User: The target is a bacterial HEAT repeat domain-containing protein: MENQQDTASTLKMIADYMEKGFLDNIVDMFKRDKSLYLLIGSLIGDERSRVRIGTVALVETLKAKDADNLLSAIAGIAEFLNASNATIRGDAAYLLGIIGHRDALAFLKENTNDENELVRETVEEAIEEIKDRDADA

The starting binder is this nanobody: QVQLAESGGGLVQPGGSLRLSCSASGGTFSYATMGWYRQAPGKQRELVASIYPFYPDDTNYADSVKGRFTISRDNVEKRVYLEMNNLKPEDTAVYYCNAESFGKNYWGQGTQVTVSS

Co-folded model of the target and the binder:
Amino acid sequence: MENQQDTASTLKMIADYMEKGFLDNIVDMFKRDKSLYLLIGSLIGDERSRVRIGTVALVETLKAKDADNLLSAIAGIAEFLNASNATIRGDAAYLLGIIGHRDALAFLKENTNDENELVRETVEEAIEEIKDRDADA
Amino acid sequence: QVQLAESGGGLVQPGGSLRLSCSASGGTFSYATMGWYRQAPGKQRELVASIYPFYPDDTNYADSVKGRFTISRDNVEKRVYLEMNNLKPEDTAVYYCNAESFGKNYWGQGTQVTVSS
């Protein structure tokens, strides 16, 4: 009970910070507490546009500064590839493409037939982005 | 993955107007931050205007163009526009369309704008 309440409070604080543009503070939180990487997927569900923009910026920054720990976020983000809301599914696919790691390929390849055209395009482009990075390695 | 093509440049007198257009292909346009940059001879490329992917009101402008230039996007046609009014000789430059997608920046070939009497 307390852990679920603490998680919800932490998510709310992160989303509020994103709305206010306090990205550096959030990055510092993630670097100090690696368990927060499991929560990135939950941020996709926020309806506020600043939280969506902030989540993309957060993942891009963490890719540059803390790439190894960012891998732990893949499974949690991938769960949202099956969300009822097409915007959430598209955001999930986009974030997996930014992370750019082969561990996301299986999740993306299982979701290439989305009913929404923009989600399908985003999934396909994320797959290509991951493959391009593997080819360069 | 994103390919960009600019159009609408040309020669115009001071005080005139031009509308630049950029078509995008091969990428998720809806997730791209789009922008216009310019480069005058002997100068560094500078940001002119940018527009975030989710809300048309989320725009940024260089101070030198505020109130004169307007950026907009059409997600259906996958185009971004730069409406340039009250043009000045110092606006003379090659204007480049930019897209940021999946953390990578993509550039068009550029279109020349010349403001001269």

How does it sit?

Expert: Structures and outcomes here are computed, so every statement about binding is a prediction. Numbering is sequential along each chain.

The nanobody lies across the target's helices. Its CDR1 Tyr31 hydrogen-bonds to target Gly90 and Asp91 and rests against Tyr94 and Thr122. Its CDR3 Phe102 nestles among target Tyr94, Gly97, Ile98, Glu125, Ala126 and Glu129. CDR2 meets the target around Ser49, Arg50 and Arg52.

User: The first trial puts tyrosine in place of Asp58, in CDR2, and glutamate in place of Phe102. What happens?

Expert: It scores far below the starting design, our baseline, and has no reliable pose. Asp58 can no longer pair with target Arg50, and position 102 trades a ring for a charge near target Glu125 and Glu129, which may repel it.

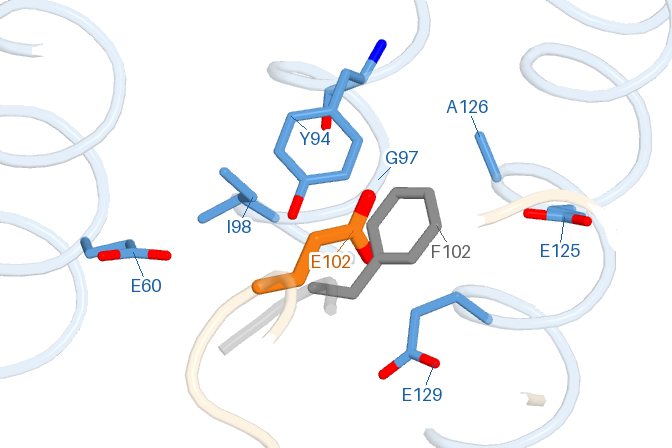
Glutamate in place of Phe102, overlaid on the earlier pose near target Tyr94, Glu125 and Glu129, with the old side chain gray, the new orange and target residues blue. The close-ups each come from a single predicted structure, whose polar contacts are dashed; the text follows the consensus of the predictions, so the two can differ.

User: What about glutamine in place of Tyr31, again with tyrosine in place of Asp58?

Expert: The modelled interaction is about unchanged, so the baseline stays. Gln31 still touches target Tyr94 and Thr122 but loses the hydrogen bonds. Tyr58 exchanges the salt bridge for contact with target Ser49, Arg50 and Ile53, and binder Tyr55 reaches target Thr87. Gains may offset losses. Since Tyr58 is tolerated here, Glu102 is the likelier culprit in the first trial.

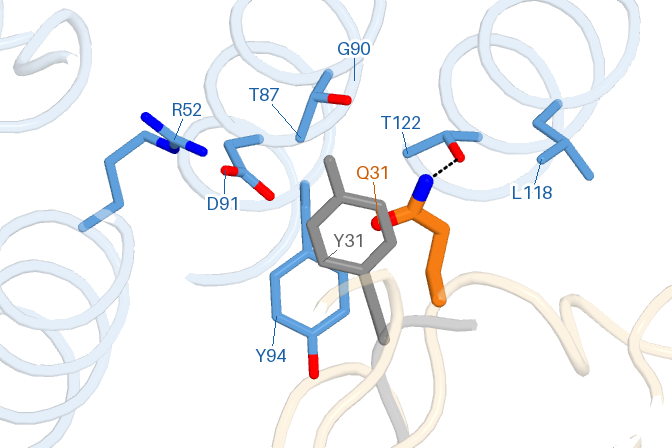
Glutamine in place of Tyr31, near target Asp91, Tyr94 and Thr122.

User: Asparagine in place of Tyr31, and serine in place of Gly103?

Expert: This underperforms the baseline in silico, and its placement is uncertain. Asparagine may be too short for tyrosine's contacts, or serine may crowd CDR3 where glycine grazes target Glu60.

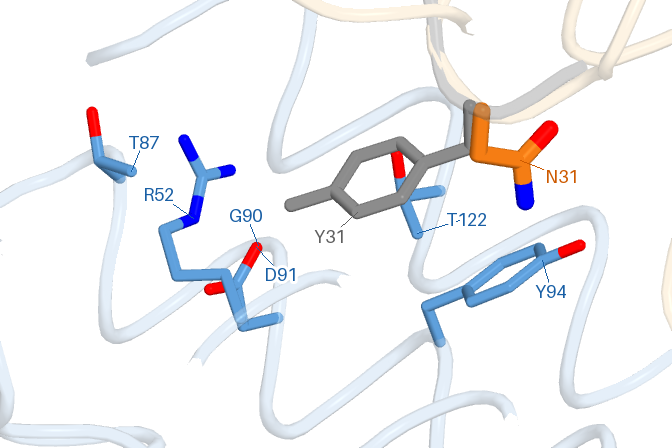
Asparagine in place of Tyr31, overlaid on the earlier pose near target Asp91 and Tyr94.

User: Arginine in place of Ser30, and glycine in place of Asp58?

Expert: By the model, binding is less likely, and no dependable pose emerges. Ser30 in CDR1 skims target Leu118, a greasy neighbor that may not suit a long, charged side chain. Glycine also gives up the salt bridge to target Arg50.

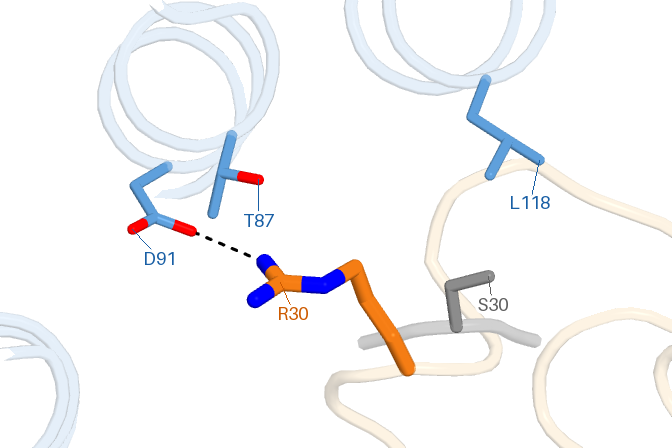
Arginine in place of Ser30, near target Asp91 and Leu118.

User: Aspartate in place of Tyr31, with tryptophan in place of Phe54?

Expert: The modelled interaction gets much weaker, with no trustworthy pose. Aspartate would bring negative charge toward target Asp91, and tryptophan may be too bulky where Phe54 in CDR2 leans on target Arg52.

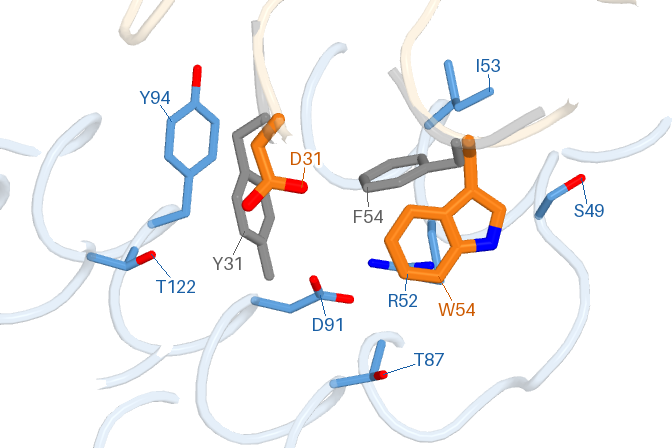
Aspartate in place of Tyr31 and tryptophan in place of Phe54, overlaid on the earlier pose near target Arg52 and Asp91.

User: Phenylalanine in place of Asp58, and arginine in place of Glu100?

Expert: It scores level with the baseline, which stays. Phe58 gives up the salt bridge and lies against target Ser49, Arg50 and Ile53. In CDR3, Arg100 turns a like-charge encounter with target Glu60 into a salt bridge. That looks favorable, yet the pair brings no net gain.

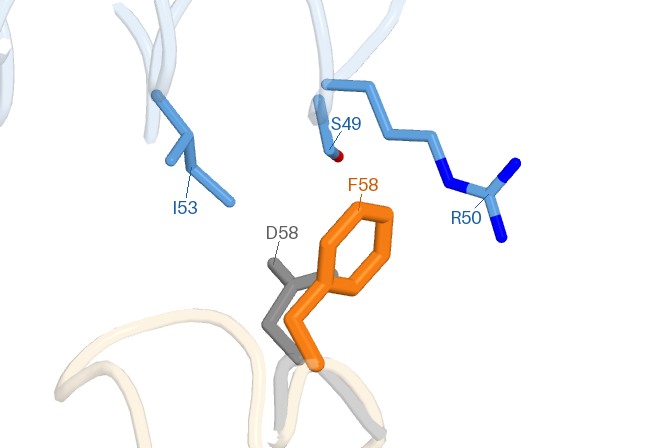
Phenylalanine in place of Asp58 near target Ser49, Arg50 and Ile53, with the old binder overlaid on the new pose.

User: Isoleucine in place of Phe102, and arginine in place of Gly103?

Expert: The model makes this far less likely to bind and cannot place it firmly. Branched isoleucine probably cannot reproduce the flat ring's fit against target Tyr94 and Gly97, and arginine adds bulk where there was no side chain.

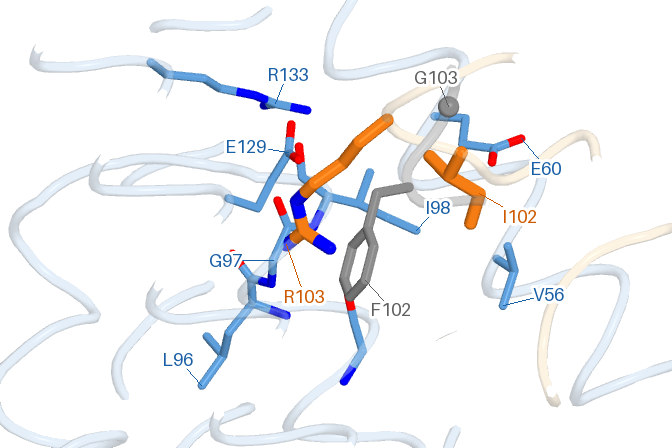
Isoleucine in place of Phe102 and arginine in place of Gly103, overlaid on the earlier pose near target Glu60, Tyr94 and Ile98.

User: Threonine in place of Tyr31, and tryptophan in place of Phe102?

Expert: It falls far below the baseline in silico, without a settled pose. Threonine lacks tyrosine's reach toward target Asp91, and tryptophan, though aromatic, may outgrow phenylalanine's niche. Either could be responsible.

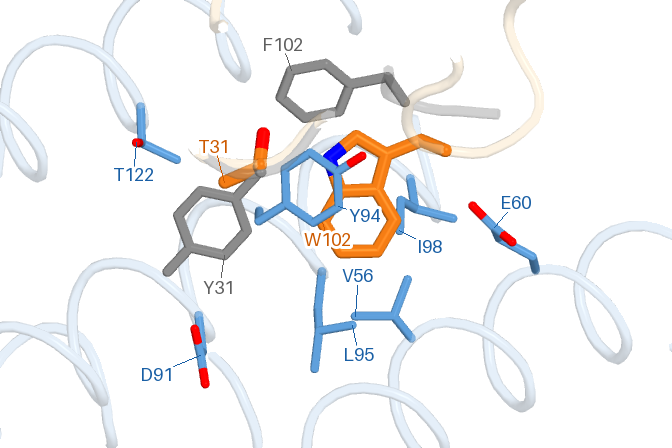
Threonine in place of Tyr31 and tryptophan in place of Phe102, overlaid on the earlier pose near target Asp91, Tyr94 and Ile98.

User: Methionine in place of Phe54, and glycine in place of Tyr55?

Expert: Predicted binding weakens, and the pose is doubtful. CDR2 loses the rings that meet target Arg52 and Ser49, and glycine may loosen the loop.

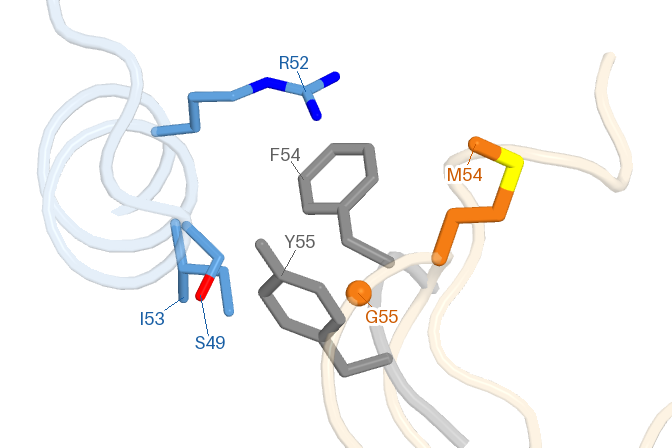
Methionine in place of Phe54 and glycine in place of Tyr55, overlaid on the earlier pose near target Ser49 and Arg52.

User: Alanine in place of Ser30, with arginine in place of Glu100?

Expert: The modelled interaction gets much stronger, and both changes enter the baseline. Ala30 settles against target Leu118, which serine only skimmed, and Arg100 again pairs with target Glu60. Nonpolar contact and matched charge plausibly both help. Arg100 brought no net gain alongside Phe58, so it cannot take sole credit.

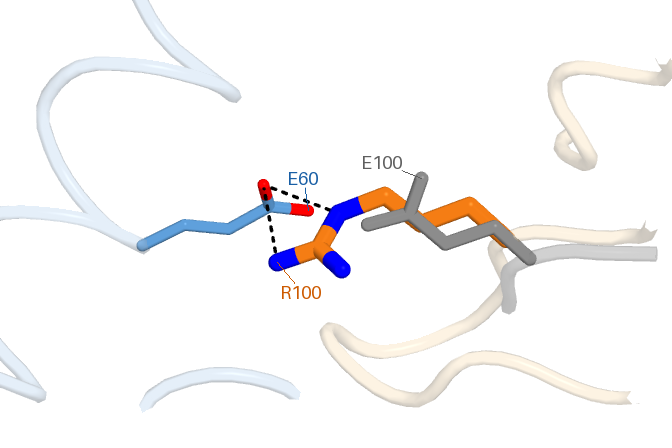
Arginine in place of Glu100, beside target Glu60.

User: Leucine in place of Phe102, and aspartate in place of Tyr106?

Expert: This greatly underperforms the new baseline in silico and yields no convincing pose. Leucine is hydrophobic but may fill the ring's niche poorly. Tyr106 in CDR3 brushes target Glu129, which could repel an aspartate.

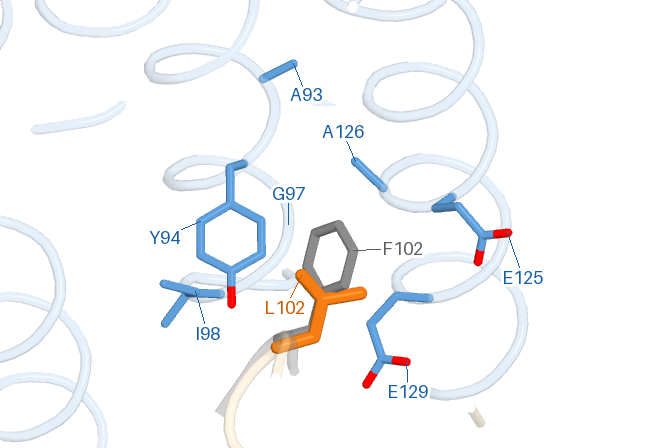
Leucine in place of Phe102, near target Tyr94, Gly97 and Glu129.

User: Leucine in place of both Asp58 and Gly103?

Expert: It scores below the baseline. Leu58 rests on target Ile53, which Asp58 only grazes in the baseline's pose. Leu103 presses against target Glu60 and Ile98, where glycine made slight contact. These closer contacts do not explain the drop, though the loop may need glycine's flexibility.

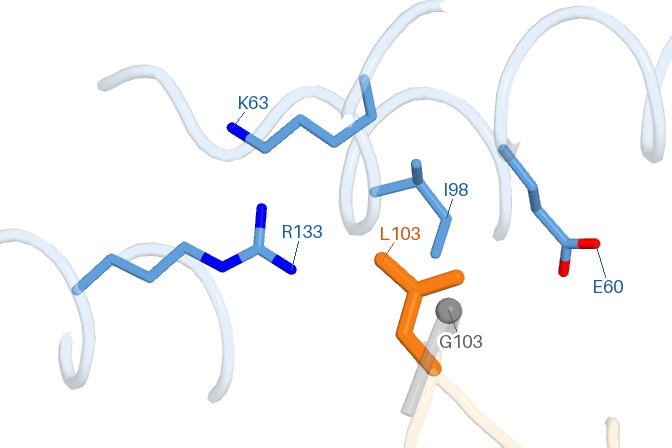
Leucine in place of Gly103, near target Glu60 and Ile98.

User: Aspartate in place of Gly27, and serine in place of Arg100?

Expert: Binding becomes far less likely by the model, which finds no secure pose. Serine forfeits the salt bridge to target Glu60, while aspartate puts negative charge where CDR1 passes target Glu125. Both plausibly hurt.

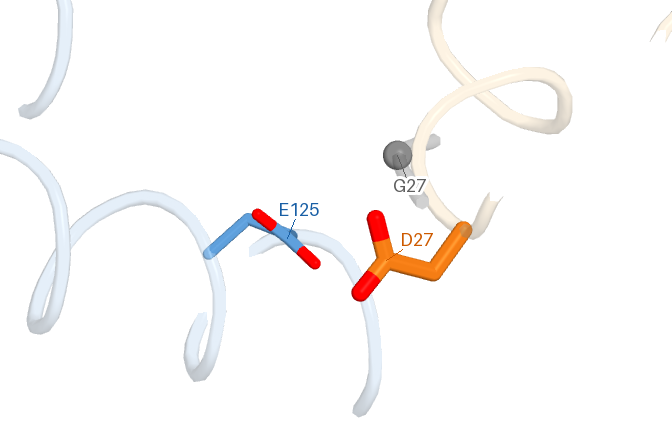
Aspartate in place of Gly27, beside target Glu125.

User: Methionine in place of Asp58, and isoleucine in place of Phe102?

Expert: The predicted interaction is much weaker, with the pose unresolved. Asp58 makes little contact in this baseline, so suspicion falls on losing the ring beside target Tyr94, as in the earlier isoleucine trial.

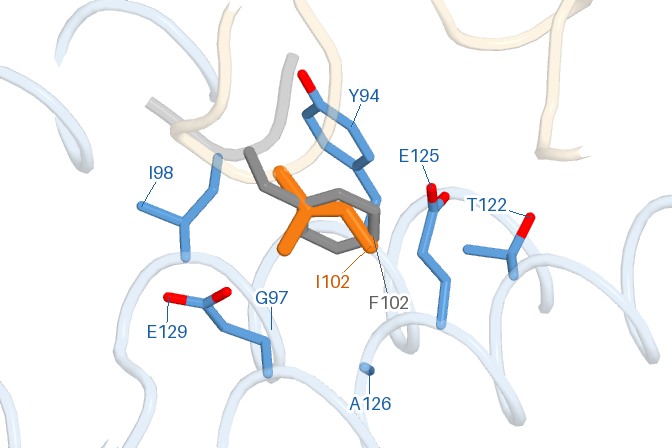
Isoleucine in place of Phe102, near target Tyr94, Gly97 and Ile98.

User: Aspartate in place of Tyr55, and leucine in place of Ser101?

Expert: This outperforms the baseline in silico, so both changes are kept. Leu101 in CDR3 lies against target Tyr94, which serine hardly reached. Asp55 retains only slight contact with target Ser49, and binder Thr28 loses its hydrogen bonds to target Glu125. The added hydrophobic contact may outweigh those losses, though neither change is tested alone.

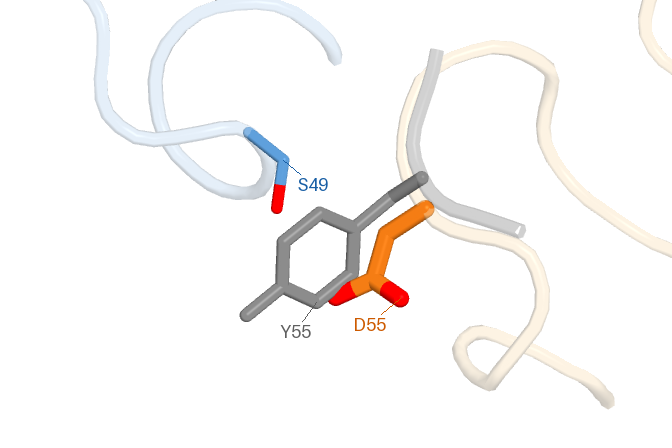
Aspartate in place of Tyr55, beside target Ser49.

User: Which design is best overall?

Expert: That last one, carrying Ala30, Asp55, Arg100 and Leu101, scores far above the start and has a confidently predicted interface: QVQLAESGGGLVQPGGSLRLSCSASGGTFAYATMGWYRQAPGKQRELVASIYPFDPDDTNYADSVKGRFTISRDNVEKRVYLEMNNLKPEDTAVYYCNARLFGKNYWGQGTQVTVSS

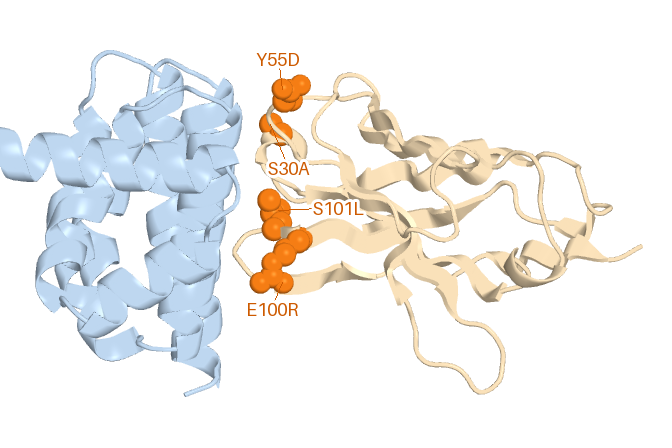
The final complex, with the target pale blue, the binder pale orange and changed side chains as orange spheres.

User: What does this target want from a binder?

Expert: The predictions favor phenylalanine at binder position 102, between target Tyr94 and Glu129; every trial replacing it scores far lower, though always with a second change. They favor Tyr31 hydrogen-bonding to target Asp91, with glutamine tolerated alongside Tyr58, and Phe54 against target Arg52.

Around that core, they favor a small nonpolar residue at 30 for target Leu118, a hydrophobic one at 101 for target Tyr94, and positive charge at 100 and 104 for target Glu60 and Glu129. Position 58 accepts aspartate or an aromatic ring near target Arg50, and 55 can do without its ring.

With changes always paired, the cautions are inferences: avoid replacing Gly103, shortening residue 31 beyond glutamine, or aiming acidic side chains at target Glu60, Asp91, Glu125 and Glu129.